Side-chain changes in an antibody against an OB domain-containing protein

The target is an OB domain-containing protein from Eubacteriales: MGKKGTEGESSNDKSSPKTETVSNEQAVETEVPTEAQIEYTAYTTDEMIDDLEANAMNATDKYKGKYIQVTGKLSNIDAQGSYISLSKEANDFTLLSVQCFIKTDEQKEAIKTMNKGDTITLKGKCTDVGEILGYTLNIDSIG

The starting antibody Fv, numbered sequentially along each chain, is: VH: QVQLVQSGAEVKKPGASVKVSCKASGYNFAGYFMHWVRQAPGQGLEWMGYIYPGYGYTKYNEKFRGKATMTSDTSASTAYMELSSLRSDDTAVYYCARTRPPASHLDYWGQGTTVTVSS VL: DIVMTQSPSTLSASVGDRVTITCKASQDIDGFLAWYQQKPGKAPKLLISDADTLQSGVPSRFSGSGSGTEFTLTISSLQPDDFATYFCQQDYYDLRTFGQGTKLEIK

The two are predicted to dock like this:
């Protein structure tokens, strides 16, 4: 994929060094989309949690099933290594969070270098929107 | 291995109440939602609500608000559902079932508890 | 409430047949649909989550497809053990709703 207009930002794909998918003589596999083919919409945990508190049905329609990039405060690291929780930056009395589920050993190792209170950015698919605990997300990548 | 074991069948008169139990094993009870689903004789499945035992938070299908009360005892890994002011149309099999975050589907089910309400 | 409508209500088929059960949602539920199998006197058993994800231990002859409002469960080669009632269920909102069920009768 030579140099062409896809290196810039576009409405349907955020160009990056890895969009080339890049690629080369490698066989093209179409069975499963890769992260490089997915457009992630950026949100903060603050706005996601505010939306959920305002209207859970609207928050469900906005976020559930969507690929998102989430930035927020690391508030919990599951001791069993299953998930991390991102919370609002503002000091607020809410149990709502974005629970981000760990899928790979590489992700697990990255998380071991983190501390509660750190600001974390990650990409993933929002798999549930719940009124009790908030959002759940399957992590595609961290950073 | 995950198991959900429910209390035995109950026969009640109209106006009484019944408390069905669902004892969980093989996983961290407090970290999973426990749902209740009813199936009237010859009928389909109807979702009644859930409890998150870690915090004791509940959500009810509005159809069952005031009829059903869901509680749990995390030290006993047991969820409960109480039905009040029983009527003959409350006759059904009542199932507990869980969801494991981040999934939203019901992956394991109890064996069911038959509640029969007759005069 | 999201109404889930299954068709057919009853399906008769022979061992070896390919069968398809359809589930329609009254609004867009993306891919948040599960399929359950229930045999007489038993609890439902999860077969498929997220429209097309086969659960561990479920035979590969079962498959699911669809998104939005229309979904199918397919059994590629019907076996005697597949006699059961099948339910679809949306889990898009917290208020879960089930289809009315499809009774599969083996000839």
């Amino acid at each position: 994929m030579g140099k062409k207009g896809t290196e810039g930002e576009s409405s349907n794909d955020k160009s990056s060094p890895k969009t080339e998918t890049v690629s080369n003589e490698q066989a093209v596999e179409t069975e499963v989309p890769t992260e490089a083919q997915i457009e992630y919409t950026a949100y903060t945990t603050d706005e996601m949690i505010d939306d959920l508190e305002a209207n859970a049905m609207n928050a469900t329609d906005k976020y559930k099933g969507k690929y998102i990039q989430v930035t927020g405060k690391l508030s919990n690291i599951d001791a069993q290594g299953s998930y991390i929780s991102l919370s609002k930056e503002a000091n607020d009395f809410t149990l709502l969070s974005v629970q981000c589920f760990i899928k790979t050993d590489e992700q697990k190792e990255a998380i071991k270098t983190m501390n509660k209170g750190d600001t974390i950015t990650l990409k993933g698919k929002c798999t549930d929107v719940g009124e009790i605990l908030g959002y759940t997300l399957n992590i595609d990548s961290i950073g | 291995q995950v198991q959900l074991v429910q209390s035995g069948a109950e026969v009640k008169k109209p106006g009484a109440s019944v408390k069905v139990s669902c004892k969980a094993s093989g996983y961290n009870f407090a970290g999973y939602f426990m749902h209740w689903v009813r199936q009237a004789p010859g009928q389909g499945l109807e979702w009644m609500g859930y409890i998150y035992p870690g915090y004791g938070y509940t959500k009810y299908n509005e159809k069952f608000r005031g009829k059903a009360t869901m509680t749990s005892d995390t030290s006993a890994s047991t969820a409960y559902m109480e039905l009040s002011s029983l009527r003959s149309d409350d006759t059904a099999v009542y199932y507990c079932a869980r969801t494991r975050p981040p999934a939203s589907h019901l992956d394991y089910w109890g064996q069911g508890t038959t509640v029969t309400v007759s005069s | 409430d999201i109404v889930m409508t299954q068709s057919p209500s009853t399906l008769s088929a022979s061992v070896g047949d390919r069968v398809t059960i359809t589930c329609k949602a009254s609004q867009d539920i993306d891919g948040f649909l599960a399929w359950y199998q229930q045999k007489p006197g038993k609890a439902p058993k999860l077969l498929i989550s997220d429209a097309d994800t086969l659960q561990s231990g479920v035979p590969s002859r079962f498959s699911g497809s669809g998104s939005g409002t229309e979904f199918t469960l397919t059994i590629s080669s019907l076996q005697p053990d597949d006699f059961a009632t099948y339910f679809c269920q949306q889990d898009y909102y917290d208020l879960r709703t089930f289809g009315q069920g499809t009774k599969l009768e083996i000839k």

Every structure and outcome here is a computer prediction, and none has been confirmed by experiment.

What does heavy Y52M do to the starting design, where this CDR-H2 tyrosine rests against target L133? Predicted binding is about the same, so the start remains the working design. Methionine also reaches L133, which suggests that this contact does not require an aromatic ring.

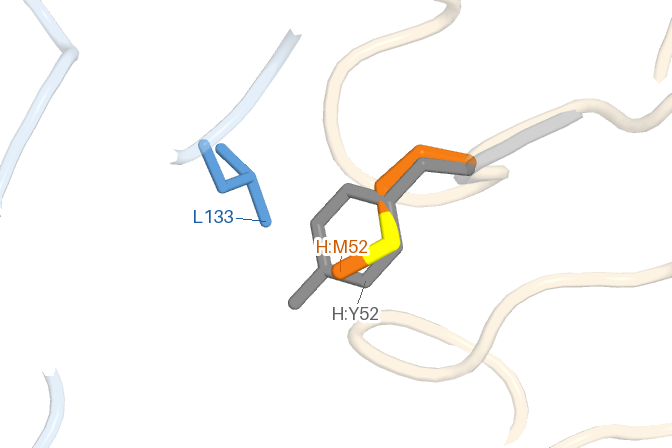
Heavy Y52M beside target L133, with the old side chain in gray, the new one in orange and the target in blue. Throughout, dashed lines are the polar contacts of just the one model drawn; a bond that most other predictions lack is treated as absent in the text.

What about heavy Y57T, which replaces a tyrosine lying against target L95 and I132? The variant comes out ahead in the prediction and becomes the working design. Threonine keeps the I132 contact and gives up L95, while the pose shifts and heavy Y55 also meets I132. A smaller side chain may let CDR-H2 settle more comfortably around that isoleucine.

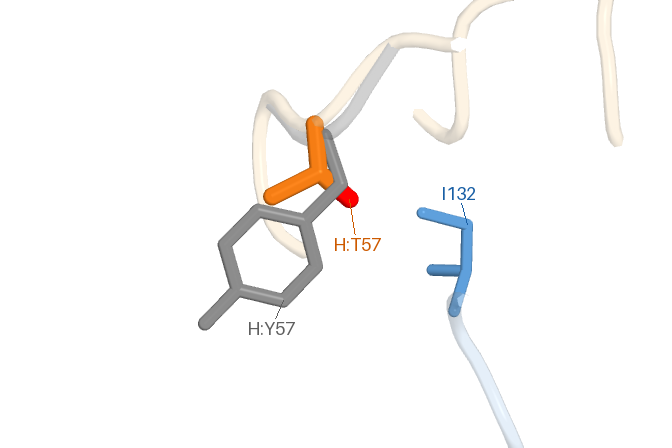
Heavy Y57T beside target I132.

How does heavy F33V fare, given that this CDR-H1 phenylalanine touches target I132 and L133? Predicted binding is far weaker, and the change is dropped. The variant cannot be placed reliably on the target, so its contacts are unknown. Valine is hydrophobic too, but probably too short to cover both residues as the ring does.

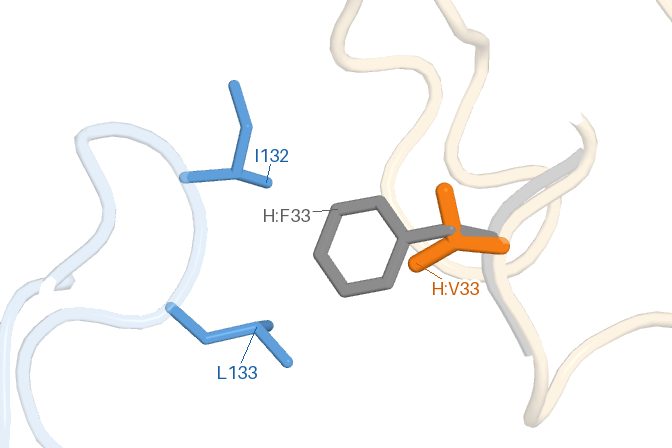
Heavy F33V laid onto the earlier pose, with target I132 and L133.

What follows from heavy P101M, at a CDR-H3 proline that only grazes target F101 and L133? The modelled interface deteriorates sharply, leaving no trustworthy pose, and the proline stays. With so little direct contact to lose, a likely explanation is that its rigid ring sets the shape of the loop. The longer methionine may also lack room.

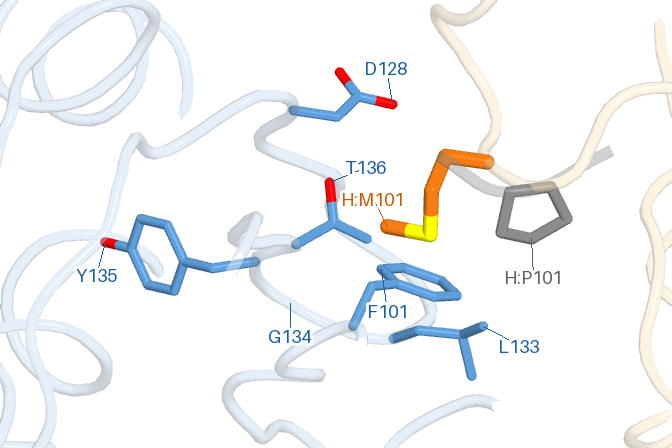
Heavy P101M among target residues including F101, D128, L133 and T136.

Does heavy T99Q matter, when this CDR-H3 threonine has no consistent contact with the target? Predicted affinity increases greatly, and the change joins the working design. Glutamine forms a hydrogen bond to target D128. In the shifted pose, heavy P102 engages target T136 through a backbone hydrogen bond and no longer packs against it. Glutamine's extra length plausibly carries a hydrogen bond donor to an acidic group that threonine cannot reach.

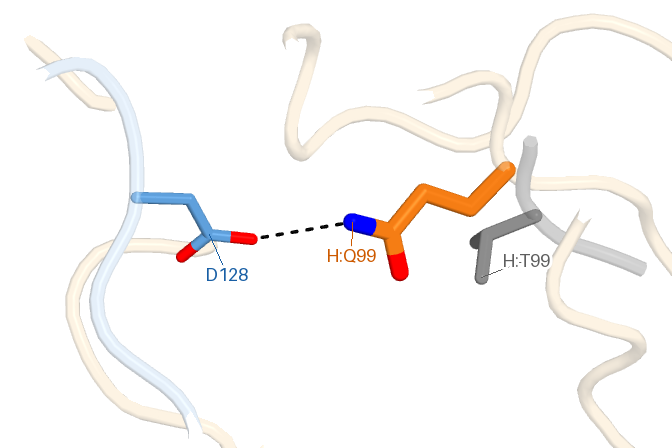
Heavy T99Q beside target D128.

What happens when heavy Y52F and heavy R100K come together? The tyrosine now touches both target I132 and L133, while the arginine has no regular partner on the target. The pair comes out behind in the prediction and is set aside. Although the pose moves, phenylalanine keeps both contacts and lysine gains none, so the contacts do not explain the loss, and neither change can be blamed alone.

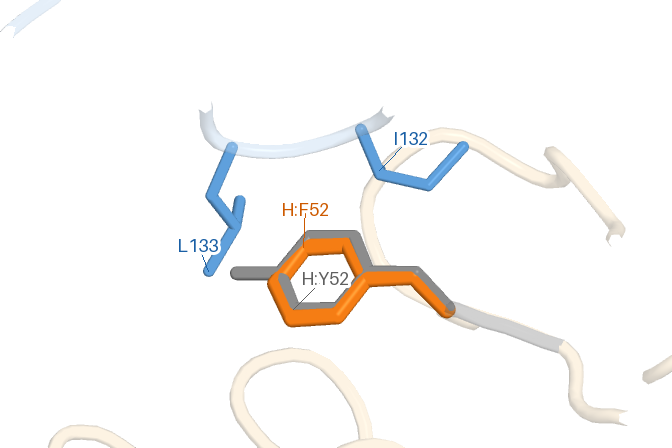
Heavy Y52F with target I132 and L133.

How do heavy T57A and heavy T58A play out, where the first threonine sits against target I132 and the second just brushes it? The modelled interface improves, and both alanines enter the working design. Each touches I132 much as before, and the pose shifts, bringing light D94 near the similarly charged target E131. These contacts offer no clear reason for the gain. Less bulk may again help CDR-H2 settle, but the trial does not separate the two changes.

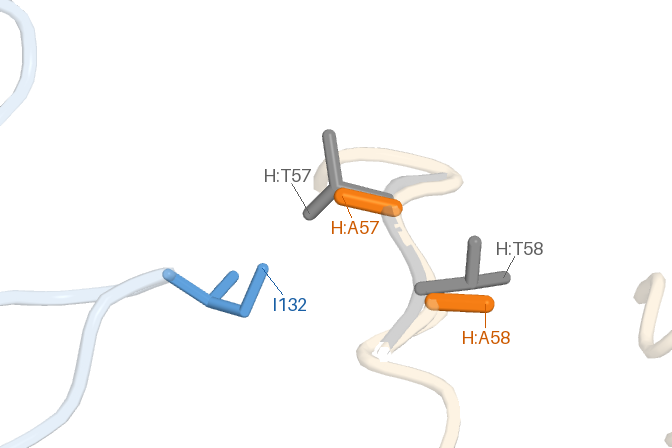
Heavy T57A and T58A beside target I132.

What comes of pairing heavy P102D with light Y93Q? The proline lies against target F101 and makes backbone hydrogen bonds to T127 and T136, while the CDR-L3 tyrosine covers target M57 and T60 and hydrogen bonds to D61. This variant is expected to be a weaker binder and is not kept.

Aspartate retains target F101 and T127, trades T136 for N138 and forms a salt bridge with target K103, although heavy R100 now sits near that positive charge too. Glutamine only skims target M57 and K64. In the altered pose, heavy P101 and S104 gain contacts, but heavy Y52 and Y55 lose target I132. The new bonds probably fail to repay the lost packing, though each change's share is unknown.

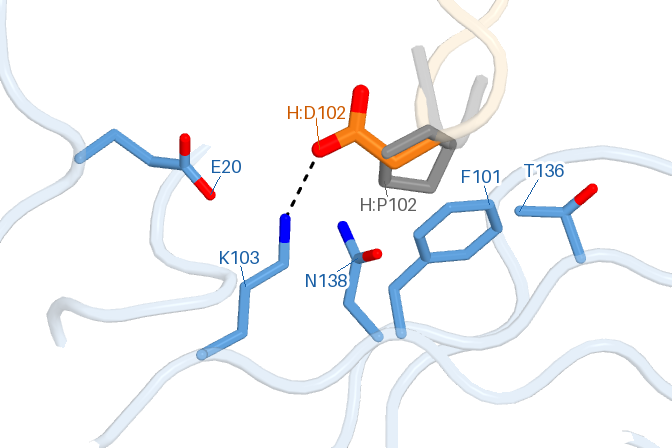
Heavy P102D with target residues including F101, K103, T136 and N138.

Does light D28Y have an effect, at a CDR-L1 aspartate with no lasting target contact? Predicted affinity holds about level, and the working design stays as it is. Tyrosine finds no steady partner either, presumably because the position lies outside the main interface.

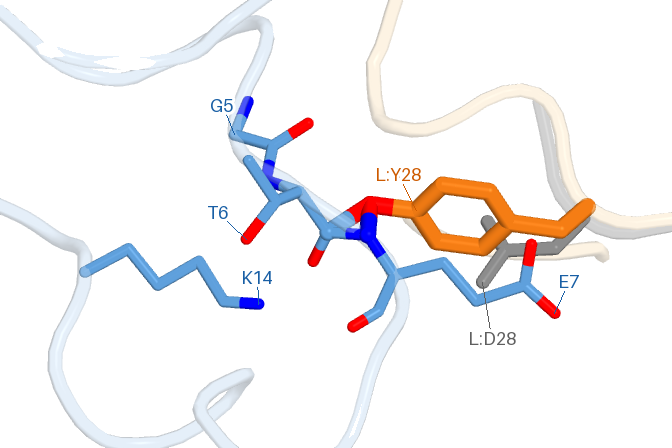
Light D28Y with target G5, T6, E7 and K14.

Where does heavy Y52D lead when combined with light Y92S? The heavy tyrosine contacts target I132 and L133. The light one leans on target T60 and K64, with a hydrogen bond to D61 and a backbone hydrogen bond to K64. Predicted affinity decreases steeply, and the pair is discarded. No dependable pose emerges. A charge beside hydrophobic residues could be costly, as could losing the light chain's ring, and this trial cannot tell the two apart.

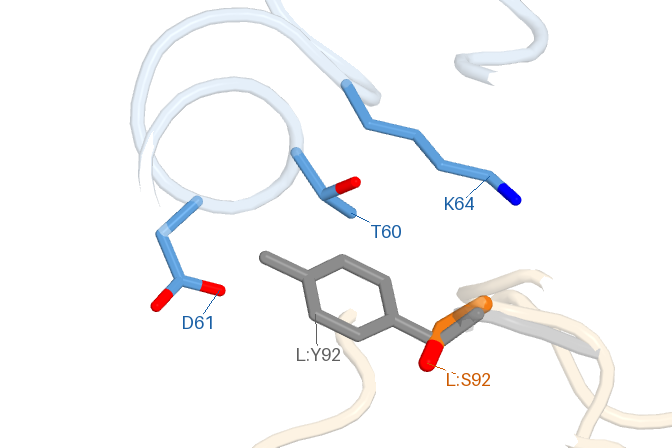
Light Y92S laid onto the earlier pose, with target T60, D61 and K64.

What of heavy A57D with light D28E, where the alanine touches target I132 and the light aspartate holds nothing steadily? The prediction is essentially unchanged, and neither change is carried forward. The pose shifts, but heavy D57 still meets I132 and light E28 remains unengaged. Heavy position 57 seems to accept short side chains of quite different polarity.

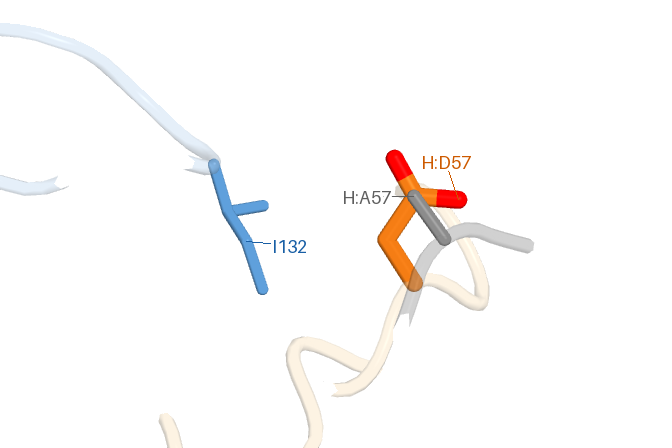
Heavy A57D beside target I132.

How does the design respond to light G31Y, which puts a ring in place of a CDR-L1 glycine with no stable target contact? It comes out about even in the prediction, so the glycine stays. Tyrosine packs against target K125 and hydrogen bonds to it. As the pose adjusts, heavy K59 packs against target E131 and light D94 bonds to that residue's backbone. The contacts do not explain the tie, though losing glycine's flexibility might offset them.

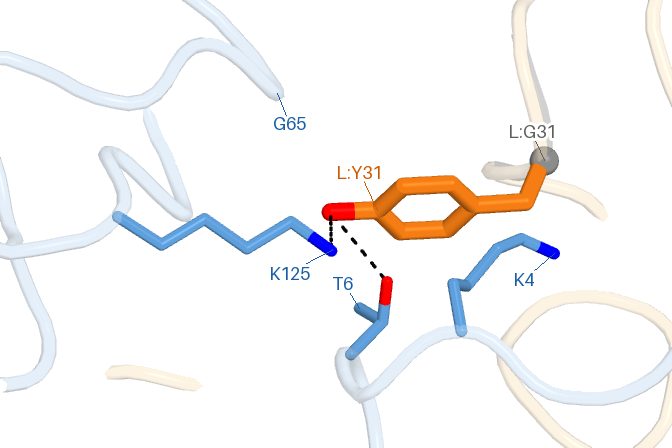
Light G31Y with target K4, T6, G65 and K125.

What does light D91N do, at a CDR-L3 aspartate that makes a backbone hydrogen bond to target K64? Predicted binding hardly moves, and the working design keeps the aspartate. Asparagine makes the same bond in a shifted pose, which suggests that the negative charge contributes little here.

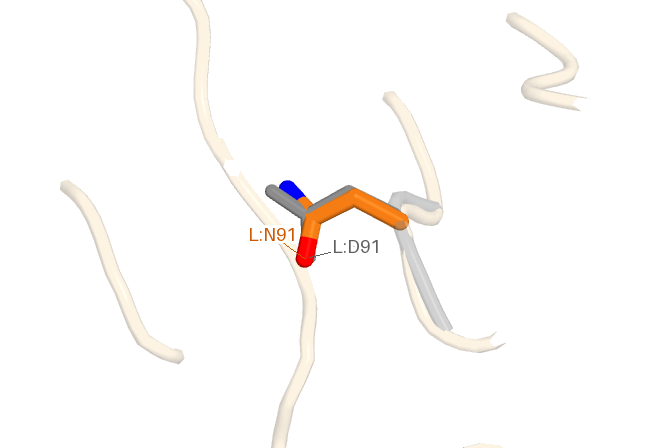
Light D91N, with no target residue close enough to be drawn.

And light D28T, which swaps the unengaged CDR-L1 aspartate for a small neutral residue? The modelled interface is about as good as before, and the change is not adopted. Threonine makes no consistent contact, though the pose moves and heavy P101 settles against target F101. Like tyrosine and glutamate here, it points to a tolerant position.

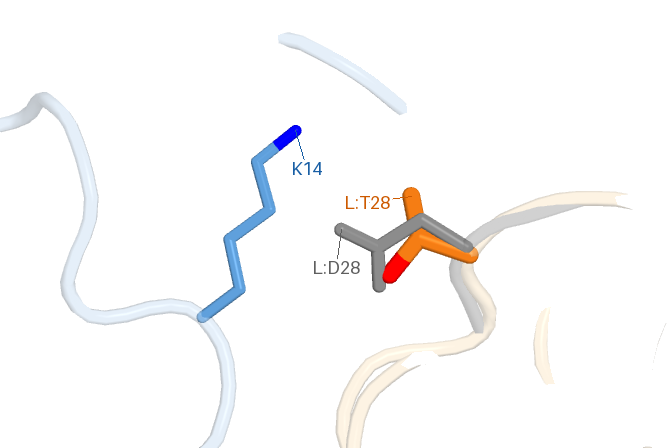
Light D28T with target K14.

The best design of the series carries heavy Y57A, T58A and T99Q relative to the start. It is expected to be a far stronger binder, and its interface is predicted with confidence. Its sequence is: VH: QVQLVQSGAEVKKPGASVKVSCKASGYNFAGYFMHWVRQAPGQGLEWMGYIYPGYGAAKYNEKFRGKATMTSDTSASTAYMELSSLRSDDTAVYYCARQRPPASHLDYWGQGTTVTVSS VL: DIVMTQSPSTLSASVGDRVTITCKASQDIDGFLAWYQQKPGKAPKLLISDADTLQSGVPSRFSGSGSGTEFTLTISSLQPDDFATYFCQQDYYDLRTFGQGTKLEIK

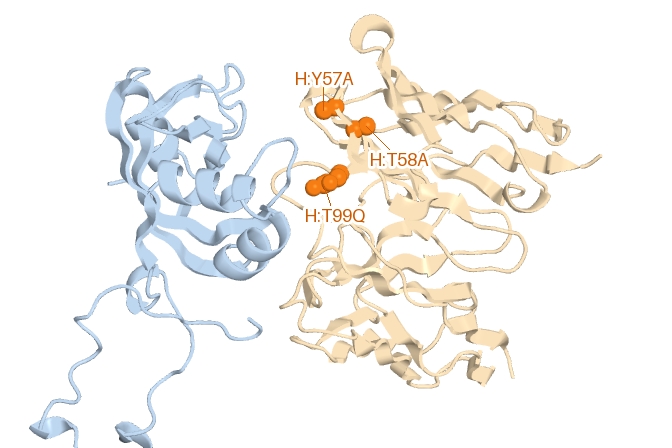
The whole final complex, with the target in pale blue, the binder in pale orange and the side chains that differ from the start as orange spheres.

The predictions favor a hydrophobic cradle around target I132 and L133, built from heavy F33, Y50, Y52 and Y55. Heavy position 33 does far better with phenylalanine than valine, 52 accepts methionine in the starting design, and 57 prefers a short side chain to tyrosine. Alongside, heavy K59 forms a salt bridge with target E131. In CDR-H3, the predictions favor glutamine at heavy 99 to reach target D128 and proline at heavy 101, with heavy P102 lying against the target's strands.

On the light chain, the favored design sets the aromatic F32 against target K64, G65 and T127, while light Y92 and Y93 pack against the target's helix and hydrogen bond to its D61. Light positions 28, 31 and 91 tolerate the changes tried without benefit. The predictions argue against shrinking heavy F33 or replacing heavy P101. On the less direct evidence of paired changes, they also discourage aspartate at heavy 52 or 102, smaller polar residues at light 92 or 93, and heavy Y52F together with R100K.